Researcher: The target is a GyrI-like domain-containing protein from Bacillaceae.

Target sequence: MQAKIVEKEALTAVGYCWKGTFEQAGAGEIRSLMSQFREKMNEIPYLTSKESILGLSFDVSKEGFTYYICREVHKVDELPNGMKAVSIPSLTYATYKHSVDQDIEESYSTIYKWMKEKGYAEDDKQKLTHFEIYPMKYDPMRDRPELTINIPIVTKGIKND

Starting minibinder sequence: MSERERRSFARAARAKIESILRRLKRKKKKKKSSSSDKILLAIAVFLVVFYLSPPSQLEEEEE

Here is the predicted structure of the unmutated complex.
Amino acid sequence: MQAKIVEKEALTAVGYCWKGTFEQAGAGEIRSLMSQFREKMNEIPYLTSKESILGLSFDVSKEGFTYYICREVHKVDELPNGMKAVSIPSLTYATYKHSVDQDIEESYSTIYKWMKEKGYAEDDKQKLTHFEIYPMKYDPMRDRPELTINIPIVTKGIKND
Amino acid sequence: MSERERRSFARAARAKIESILRRLKRKKKKKKSSSSDKILLAIAVFLVVFYLSPPSQLEEEEE
């Protein structure tokens, strides 16, 4: 319920990558991506977490976006067929936990408004626009989303070493 | 949640996505992305991923 700042170490994840328009996403391409991932996600070795899935959104604009549905790993060896590895550097995030009893529009508005009020700016230099962490047990047919929103931010004081 | 509820959520999500995209398209060109634009786009991504991507198991592929 409360927004906060979290520094996260570099991470590597393995999963499926998709790129397209919002129209393509809504017409079934994201549905297909998620179906494929759920069939194959247990083939991913070296998992850092057994309970979480990451949804990474890159280059989000009115033209479309790039999306990874993936799981964090501590080592990359051979990849399941069709999967890709993606690496995120160490970054600082504004985070907000979205609960099943909340409206997602309100949650996103809350975290962005909180950032503005606190003087945190989005890190526009990163291709990663935001990501969600959600439980592997989430069933979109039966469950409302429960997830943690992560938005990369510019750290105060550009010199910190 | 029932299938009727799920279809209602999907319909509402699609309408919202269309509204967001139409609003962004109407804005004057070359205005740099503002914080409000980014909020709307983040909401649109969430909607297509979590409300328009269910369920992989349902195979109503009768066209």
């Amino acid at each position: 319920m409360q927004a906060k700042i979290v520094e996260k170490e570099a991470l590597t994840a393995v999963g499926y990558c998709w790129k397209g328009t919002f129209e393509q996403a809504g017409a079934g391409e994201i549905r297909s991506l998620m179906s494929q991932f759920r069939e194959k996600m247990n083939e991913i070795p070296y998992l850092t977490s057994k309970e979480s899935i990451l949804g990474l959104s890159f280059d989000v604009s009115k033209e479309g976006f790039t999306y990874y549905i993936c799981r964090e790993v501590h080592k990359v060896d051979e990849l399941p067929n069709g999967m890709k590895a993606v690496s995120i550097p160490s970054l600082t995030y504004a985070t907000y936990k979205h609960s099943v009893d909340q409206d997602i529009e309100e949650s996103y508005s809350t975290i962005y408004k909180w950032m503005k009020e606190k003087g945190y700016a989005e890190d526009d230099k990163q291709k990663l626009t935001h990501f969600e962490i959600y439980p592997m047990k989430y069933d979109p047919m039966r469950d409302r989303p429960e997830l943690t929103i992560n938005i990369p931010i510019v750290t105060k004081g550009i010199k910190n070493d | 949640m029932s299938e009727r509820e799920r279809r209602s959520f999907a319909r509402a999500a699609r309408a919202k996505i269309e509204s967001i995209l139409r609003r962004l398209k109407r804005k004057k060109k070359k205005k740099k992305s503002s914080s409000s634009d980014k909020i709307l786009l983040a909401i649109a991504v969430f909607l297509v991923v979590f409300y328009l991507s269910p369920p992989s198991q349902l195979e109503e592929e009768e066209e």

Modeller: All structures and binding outcomes here are computed predictions, not measurements.

Researcher: What happens in the first trial, S53P, in the loop after the binder's second helix?

Modeller: It is predicted to be tolerated, with no gain, so the parent sequence stays. Ser53 grazes the target's Ile30, Arg31 and Met34, while proline grazes only Arg31. The binder's Leu52 gains a backbone hydrogen bond to Arg31, but its Arg6 leaves the target's Met141. These changes may offset each other.

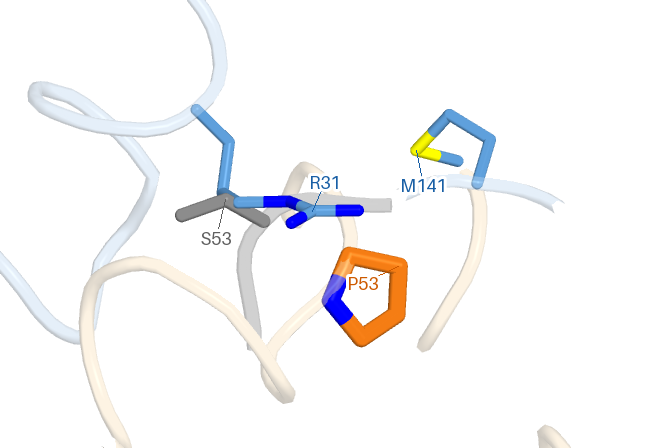
S53P near target Arg31 and Met141, with the old binder overlaid on the new pose, the old side chain gray, the new one orange and target residues blue. Here and below, any dashes link polar atoms that lie close in one sampled model; the text counts only contacts that most of the models share.

Researcher: And F46S+L47F+Y51E, all in the second helix?

Modeller: That scores below the parent sequence and is dropped. No reliable pose emerges. In the parent, Phe46 nestles among the target's Ile104, Tyr108, Pro145 and Leu147, Leu47 brushes Ile104, and Tyr51 rests on Pro145. Replacing two aromatic rings with polar groups plausibly strips away hydrophobic contact, though no substitution can be blamed individually.

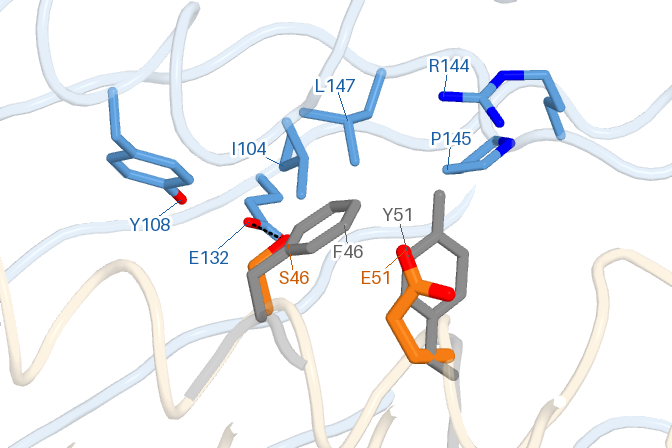
F46S and Y51E with target Ile104, Tyr108, Pro145 and Leu147.

Researcher: What about L24N, in the first helix?

Modeller: It is predicted to bind worse, so Leu24 stays. The leucine lies against the target's Lys62, whereas the variant cannot be placed with confidence. One small contact hardly explains that. Asparagine is a poor helix former, so the binder's own fold may suffer.

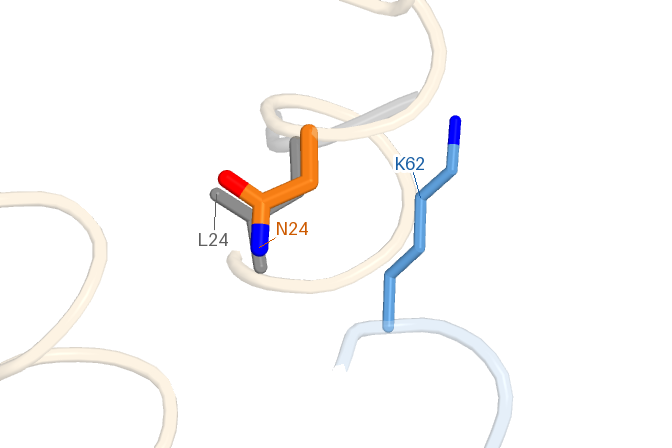
L24N beside target Lys62.

Researcher: How does R6Y, early in that helix, fare?

Modeller: It scores level with the parent sequence and is not kept. Arg6 leans on the target's Met141, while tyrosine only skims Pro140 and Met141. The binder's Met1 also picks up the target's Asp143. Arginine seems dispensable here.

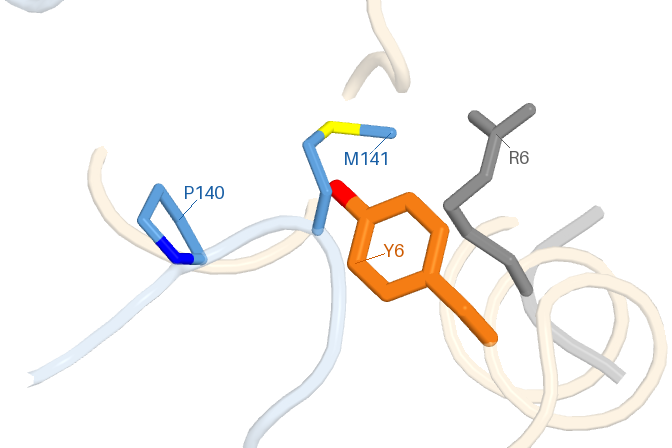
R6Y with target Pro140 and Met141.

Researcher: What does K16R+A42Q do, with one substitution in each helix?

Modeller: It brings a predicted gain and becomes the parent sequence. Arg16 preserves the lysine's packing and salt bridge with the target's Glu105. Ala42 touches only the target's Tyr108, but glutamine also reaches Tyr112, Thr129 and His130, and hydrogen-bonds to Tyr112. Elsewhere, the binder's Leu52 gains a backbone hydrogen bond to the target's Arg31. Filling a partly polar pocket with a longer side chain is the likeliest benefit, although the substitutions are not tested separately.

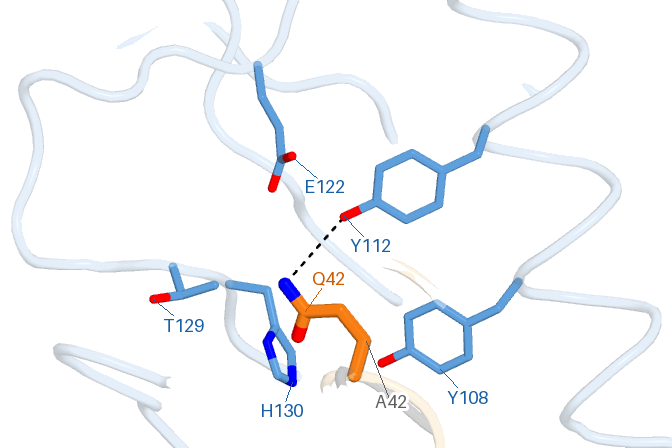
A42Q among target Tyr108, Tyr112, Thr129 and His130.

Researcher: Next is Q42K+Q57E+E61F, changing that position again along with the C-terminal tail.

Modeller: This is superior by the score, and all three are carried forward. Lys42 keeps the hydrogen bond to the target's Tyr112, trades Thr129 for Ile151, and forms a salt bridge with Glu122, which the binder's Lys38 gives up. Lysine suits a site with aromatic walls for its carbon chain and an acid for its tip. In the tail, previously without steady contact, Glu57 just brushes the target's Met141 and Phe61 finds no lasting partner. That points to Lys42 without proving it.

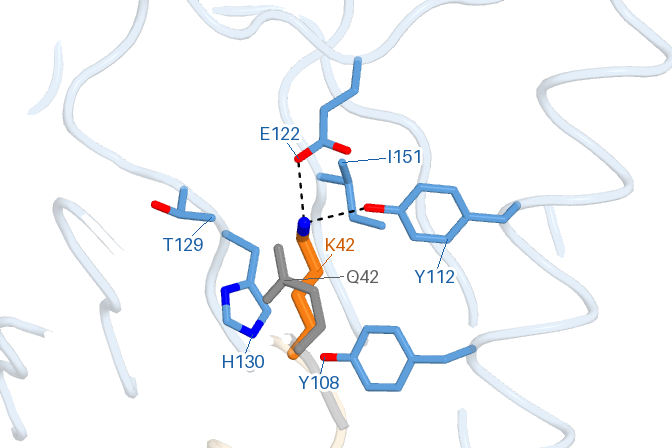
Q42K with target Tyr108, Tyr112, Glu122, His130 and Ile151.

Researcher: What about R6M+I39L, in the first and second helices respectively?

Modeller: The pair is predicted to be tolerated but no better, and the parent sequence stands. Met6 contacts the target's Met141 and Arg142, and removes a positive charge near its Arg31. Leu39 extends the isoleucine's contact with the target's Tyr112 to Tyr108 and Ser109. However, the binder's Arg14 and Leu52 lose hydrogen bonds to the target, which may cancel any benefit.

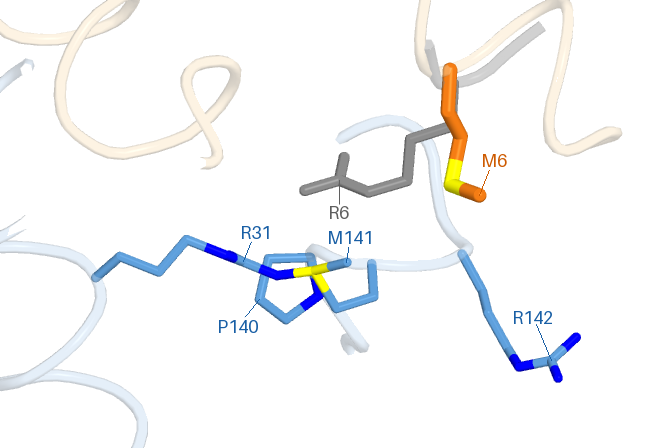
R6M with target Arg31, Met141 and Arg142.

Researcher: And F46P, in the middle of the second helix?

Modeller: It is predicted to be damaging and is set aside. Phe46 contacts the target's Ile104, Pro145 and Leu147, while proline reaches only Ile104 and Tyr108. The binder's Lys42 also loses its hydrogen bond to the target's Tyr112, and Lys38 its salt bridge to Asp124. Proline is smaller and cannot donate a backbone hydrogen bond, so it probably both underfills the pocket and distorts the helix.

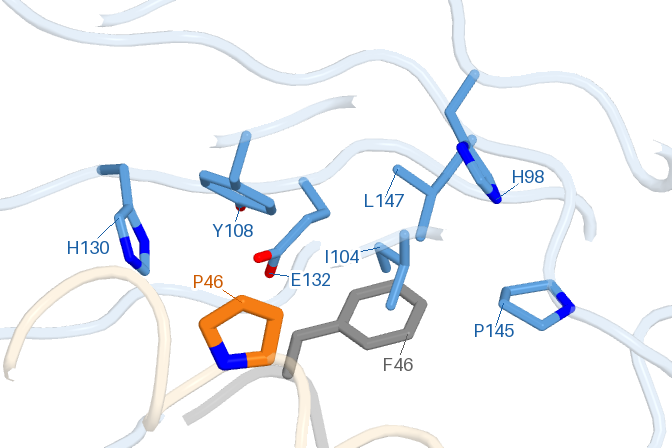
F46P with target Ile104, Tyr108, Pro145 and Leu147.

Researcher: How does K32L+L41V+F50K do, spanning the connecting loop and second helix?

Modeller: It scores far below the parent sequence and is discarded. Leu32 finds the target's Lys62, where the lysine has no steady partner, and shortening Leu41 to valine keeps the target's Phe22 and Val60 but loses Ser61. Phe50 lies among the target's Met34, Tyr134, Tyr138, Pro145 and Leu147. Lys50 loses the last three, despite making hydrogen bonds to Arg31, Tyr67 and Tyr134. Putting a charge in this largely hydrophobic pocket is probably the main cost, though the trial does not isolate it.

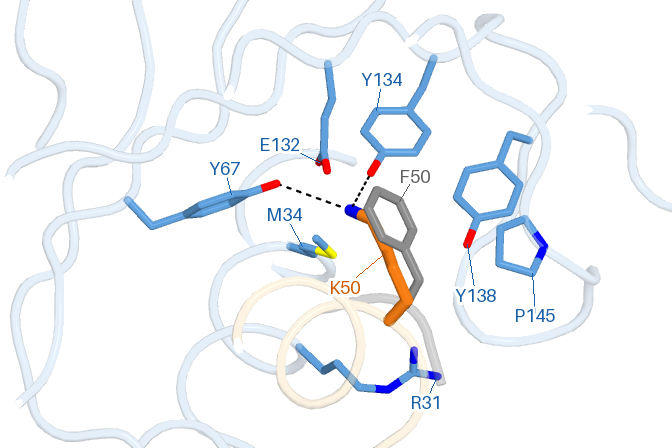
F50K with target Arg31, Met34, Tyr67, Tyr134, Tyr138 and Pro145.

Researcher: What about V48I, also in the second helix?

Modeller: It is predicted to bind better and joins the parent sequence. Both residues touch the target's Ala25 and Gly26, but isoleucine reaches Ile30 in place of Phe65. Nearby contacts rearrange, with the binder's Ser53 settling against the target's Ile30 and Arg31. The extra carbon seems to improve the fit against this nonpolar stretch of target helix.

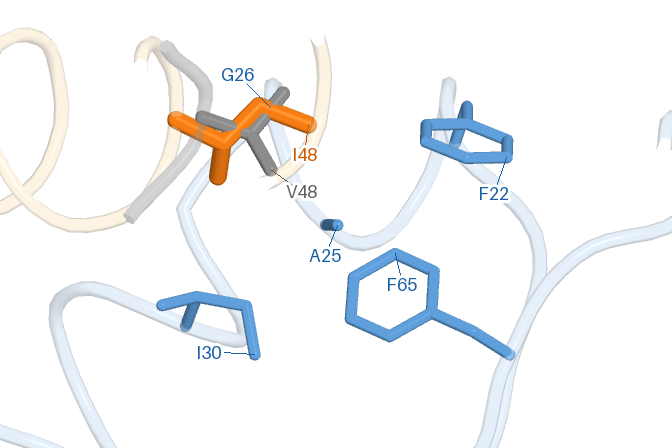
V48I with target Ala25, Gly26, Ile30 and Phe65.

Researcher: And L41M, earlier in the same helix?

Modeller: The prediction is essentially unchanged, so Leu41 remains. Methionine keeps the leucine's contacts with the target's Phe22, Val60 and Ser61 and adds Lys62, while the binder's Arg6 loses a hydrogen bond to the target's Met141 backbone. Either hydrophobic side chain appears adequate.

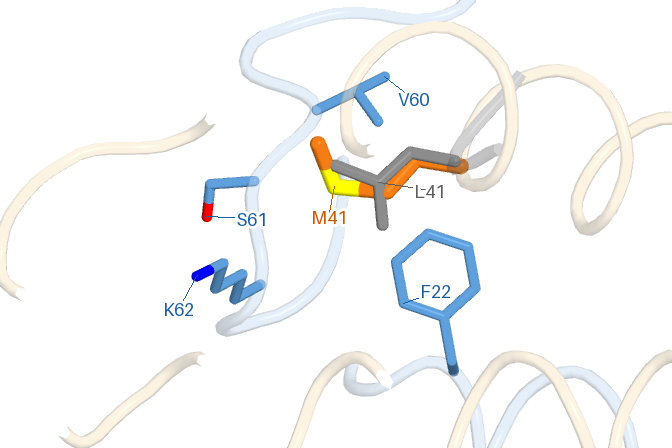
L41M with target Phe22, Val60, Ser61 and Lys62.

Researcher: How does F9W, in the first helix, compare?

Modeller: It scores about the same and is not adopted. Both rings lie against the target's Arg144, and the larger one finds no additional partner.

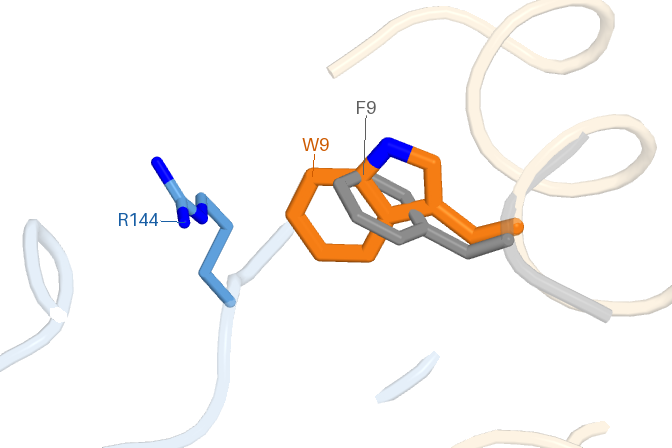
F9W beside target Arg144.

Researcher: What about I39M, near the start of the second helix?

Modeller: It is predicted to be advantageous and enters the parent sequence. Ile39 touches only the target's Tyr112, whereas methionine spreads across Tyr108, Ser109 and Tyr112. Its flexible chain may fit these rings well. Yet leucine reaches the same residues without a gain when paired with R6M, so contacts alone do not explain the result.

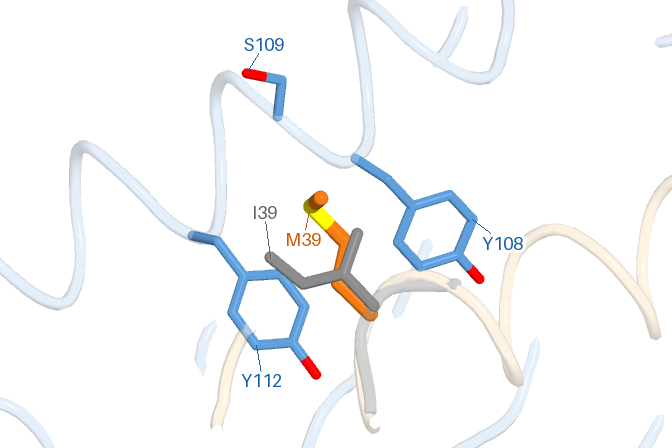
I39M with target Tyr108, Ser109 and Tyr112.

Researcher: And K42S+I48Y+L52R, all along the second helix?

Modeller: That gives a large predicted loss and is rejected. With no dependable pose, only the old contacts offer clues. Serine is too short to reproduce Lys42's links to the target's Tyr112 and Glu122, and tyrosine may crowd Ile48's site by the target's Ala25 and Gly26. Arginine adds positive charge where Leu52's backbone binds the target's Arg31. Any of these could contribute.

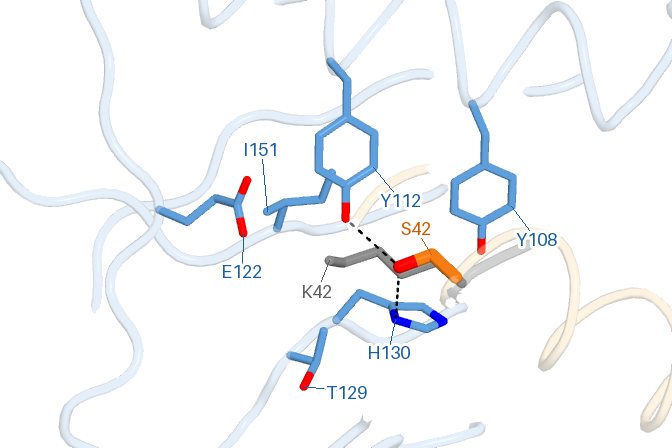
K42S with target Tyr108, Tyr112, Glu122, His130 and Ile151.

Researcher: What happens with L41M+Y51L, in that same helix?

Modeller: It is inferior by the score, leaving the parent sequence in place. Met41 again adds the target's Lys62, and Leu51 touches the target's Pro145 as tyrosine does. The binder's Ile48 loses the target's Phe22. Since L41M alone is neutral in an earlier parent, Y51L is the likelier cause, perhaps because a flat ring stacks better on proline.

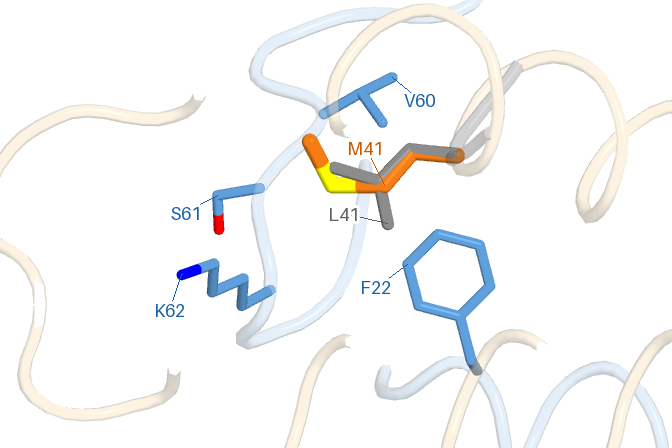
L41M with target Phe22, Val60, Ser61 and Lys62.

Researcher: What about L24W+I48Q, one in each helix?

Modeller: It is predicted to bind far worse and is not kept. Trp24 rests on the target's Lys62, which Leu24 only grazes in this parent. Gln48 hydrogen-bonds to the backbone of the target's Phe22 and Gly26, but of isoleucine's packing against Phe22, Ala25, Gly26 and Ile30, only Ala25 survives. The binder's Pro54 also loses its backbone hydrogen bond to the target's Arg31. The new polar bonds probably cannot repay the lost hydrophobic contact, though Trp24 may share responsibility.

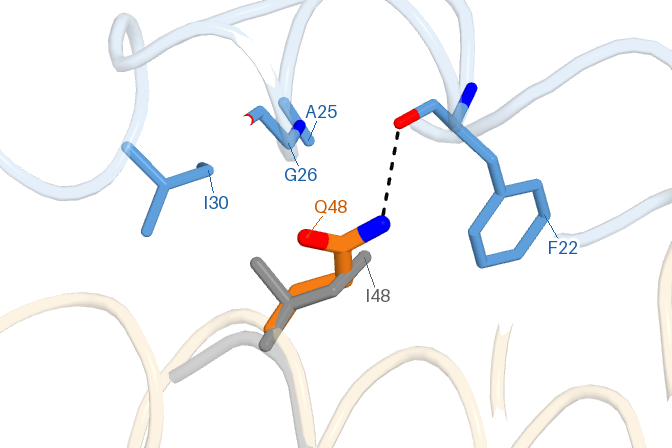
I48Q with target Phe22, Ala25, Gly26 and Ile30.

Researcher: Which design comes out best overall?

Modeller: The one carrying K16R+I39M+A42K+V48I+Q57E+E61F. It scores far above the start, and its interface is predicted with confidence.

Final sequence: MSERERRSFARAARARIESILRRLKRKKKKKKSSSSDKMLLKIAVFLIVFYLSPPSELEEFEE

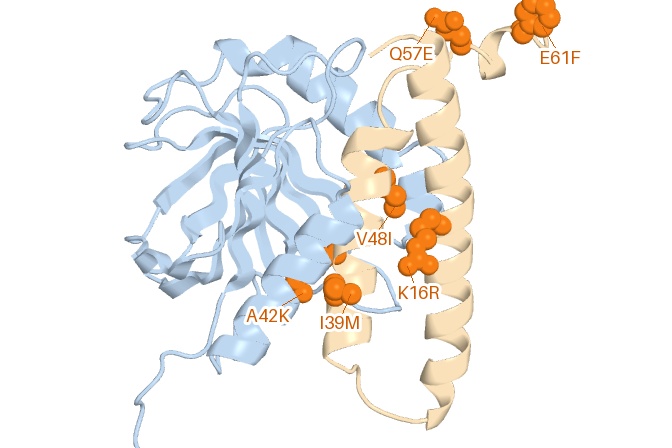
The final complex, with the target pale blue, the binder pale orange and side chains that differ from the start as orange spheres.

Researcher: So what does this target want from a binder?

Modeller: The predictions favor an intact, largely hydrophobic second helix carrying the interface. On the binder, they favor phenylalanine at 46 and 50, facing the target's Ile104, Tyr134, Tyr138, Pro145 and Leu147, and probably tyrosine at 51 against Pro145. Leucine or methionine at 41 and isoleucine at 48 suit the surface around the target's Phe22, which the binder's Val45, never varied, also covers.

Methionine is preferred at binder position 39, over the target's Tyr108 and Tyr112. Position 42 appears to want a long side chain with a polar tip, best seen with lysine reaching Tyr112 and Glu122. The binder's Arg16 and Lys38 pair with the target's Glu105 and Asp124, while binder positions 6, 9 and 53 accept the alternatives tried.

The predictions argue against proline at 46 and asparagine at 24. Less directly, since these come in combinations, they disfavor polar or charged residues at 46, 48, 50 and 51, a bulky ring at 48, and a short side chain at 42.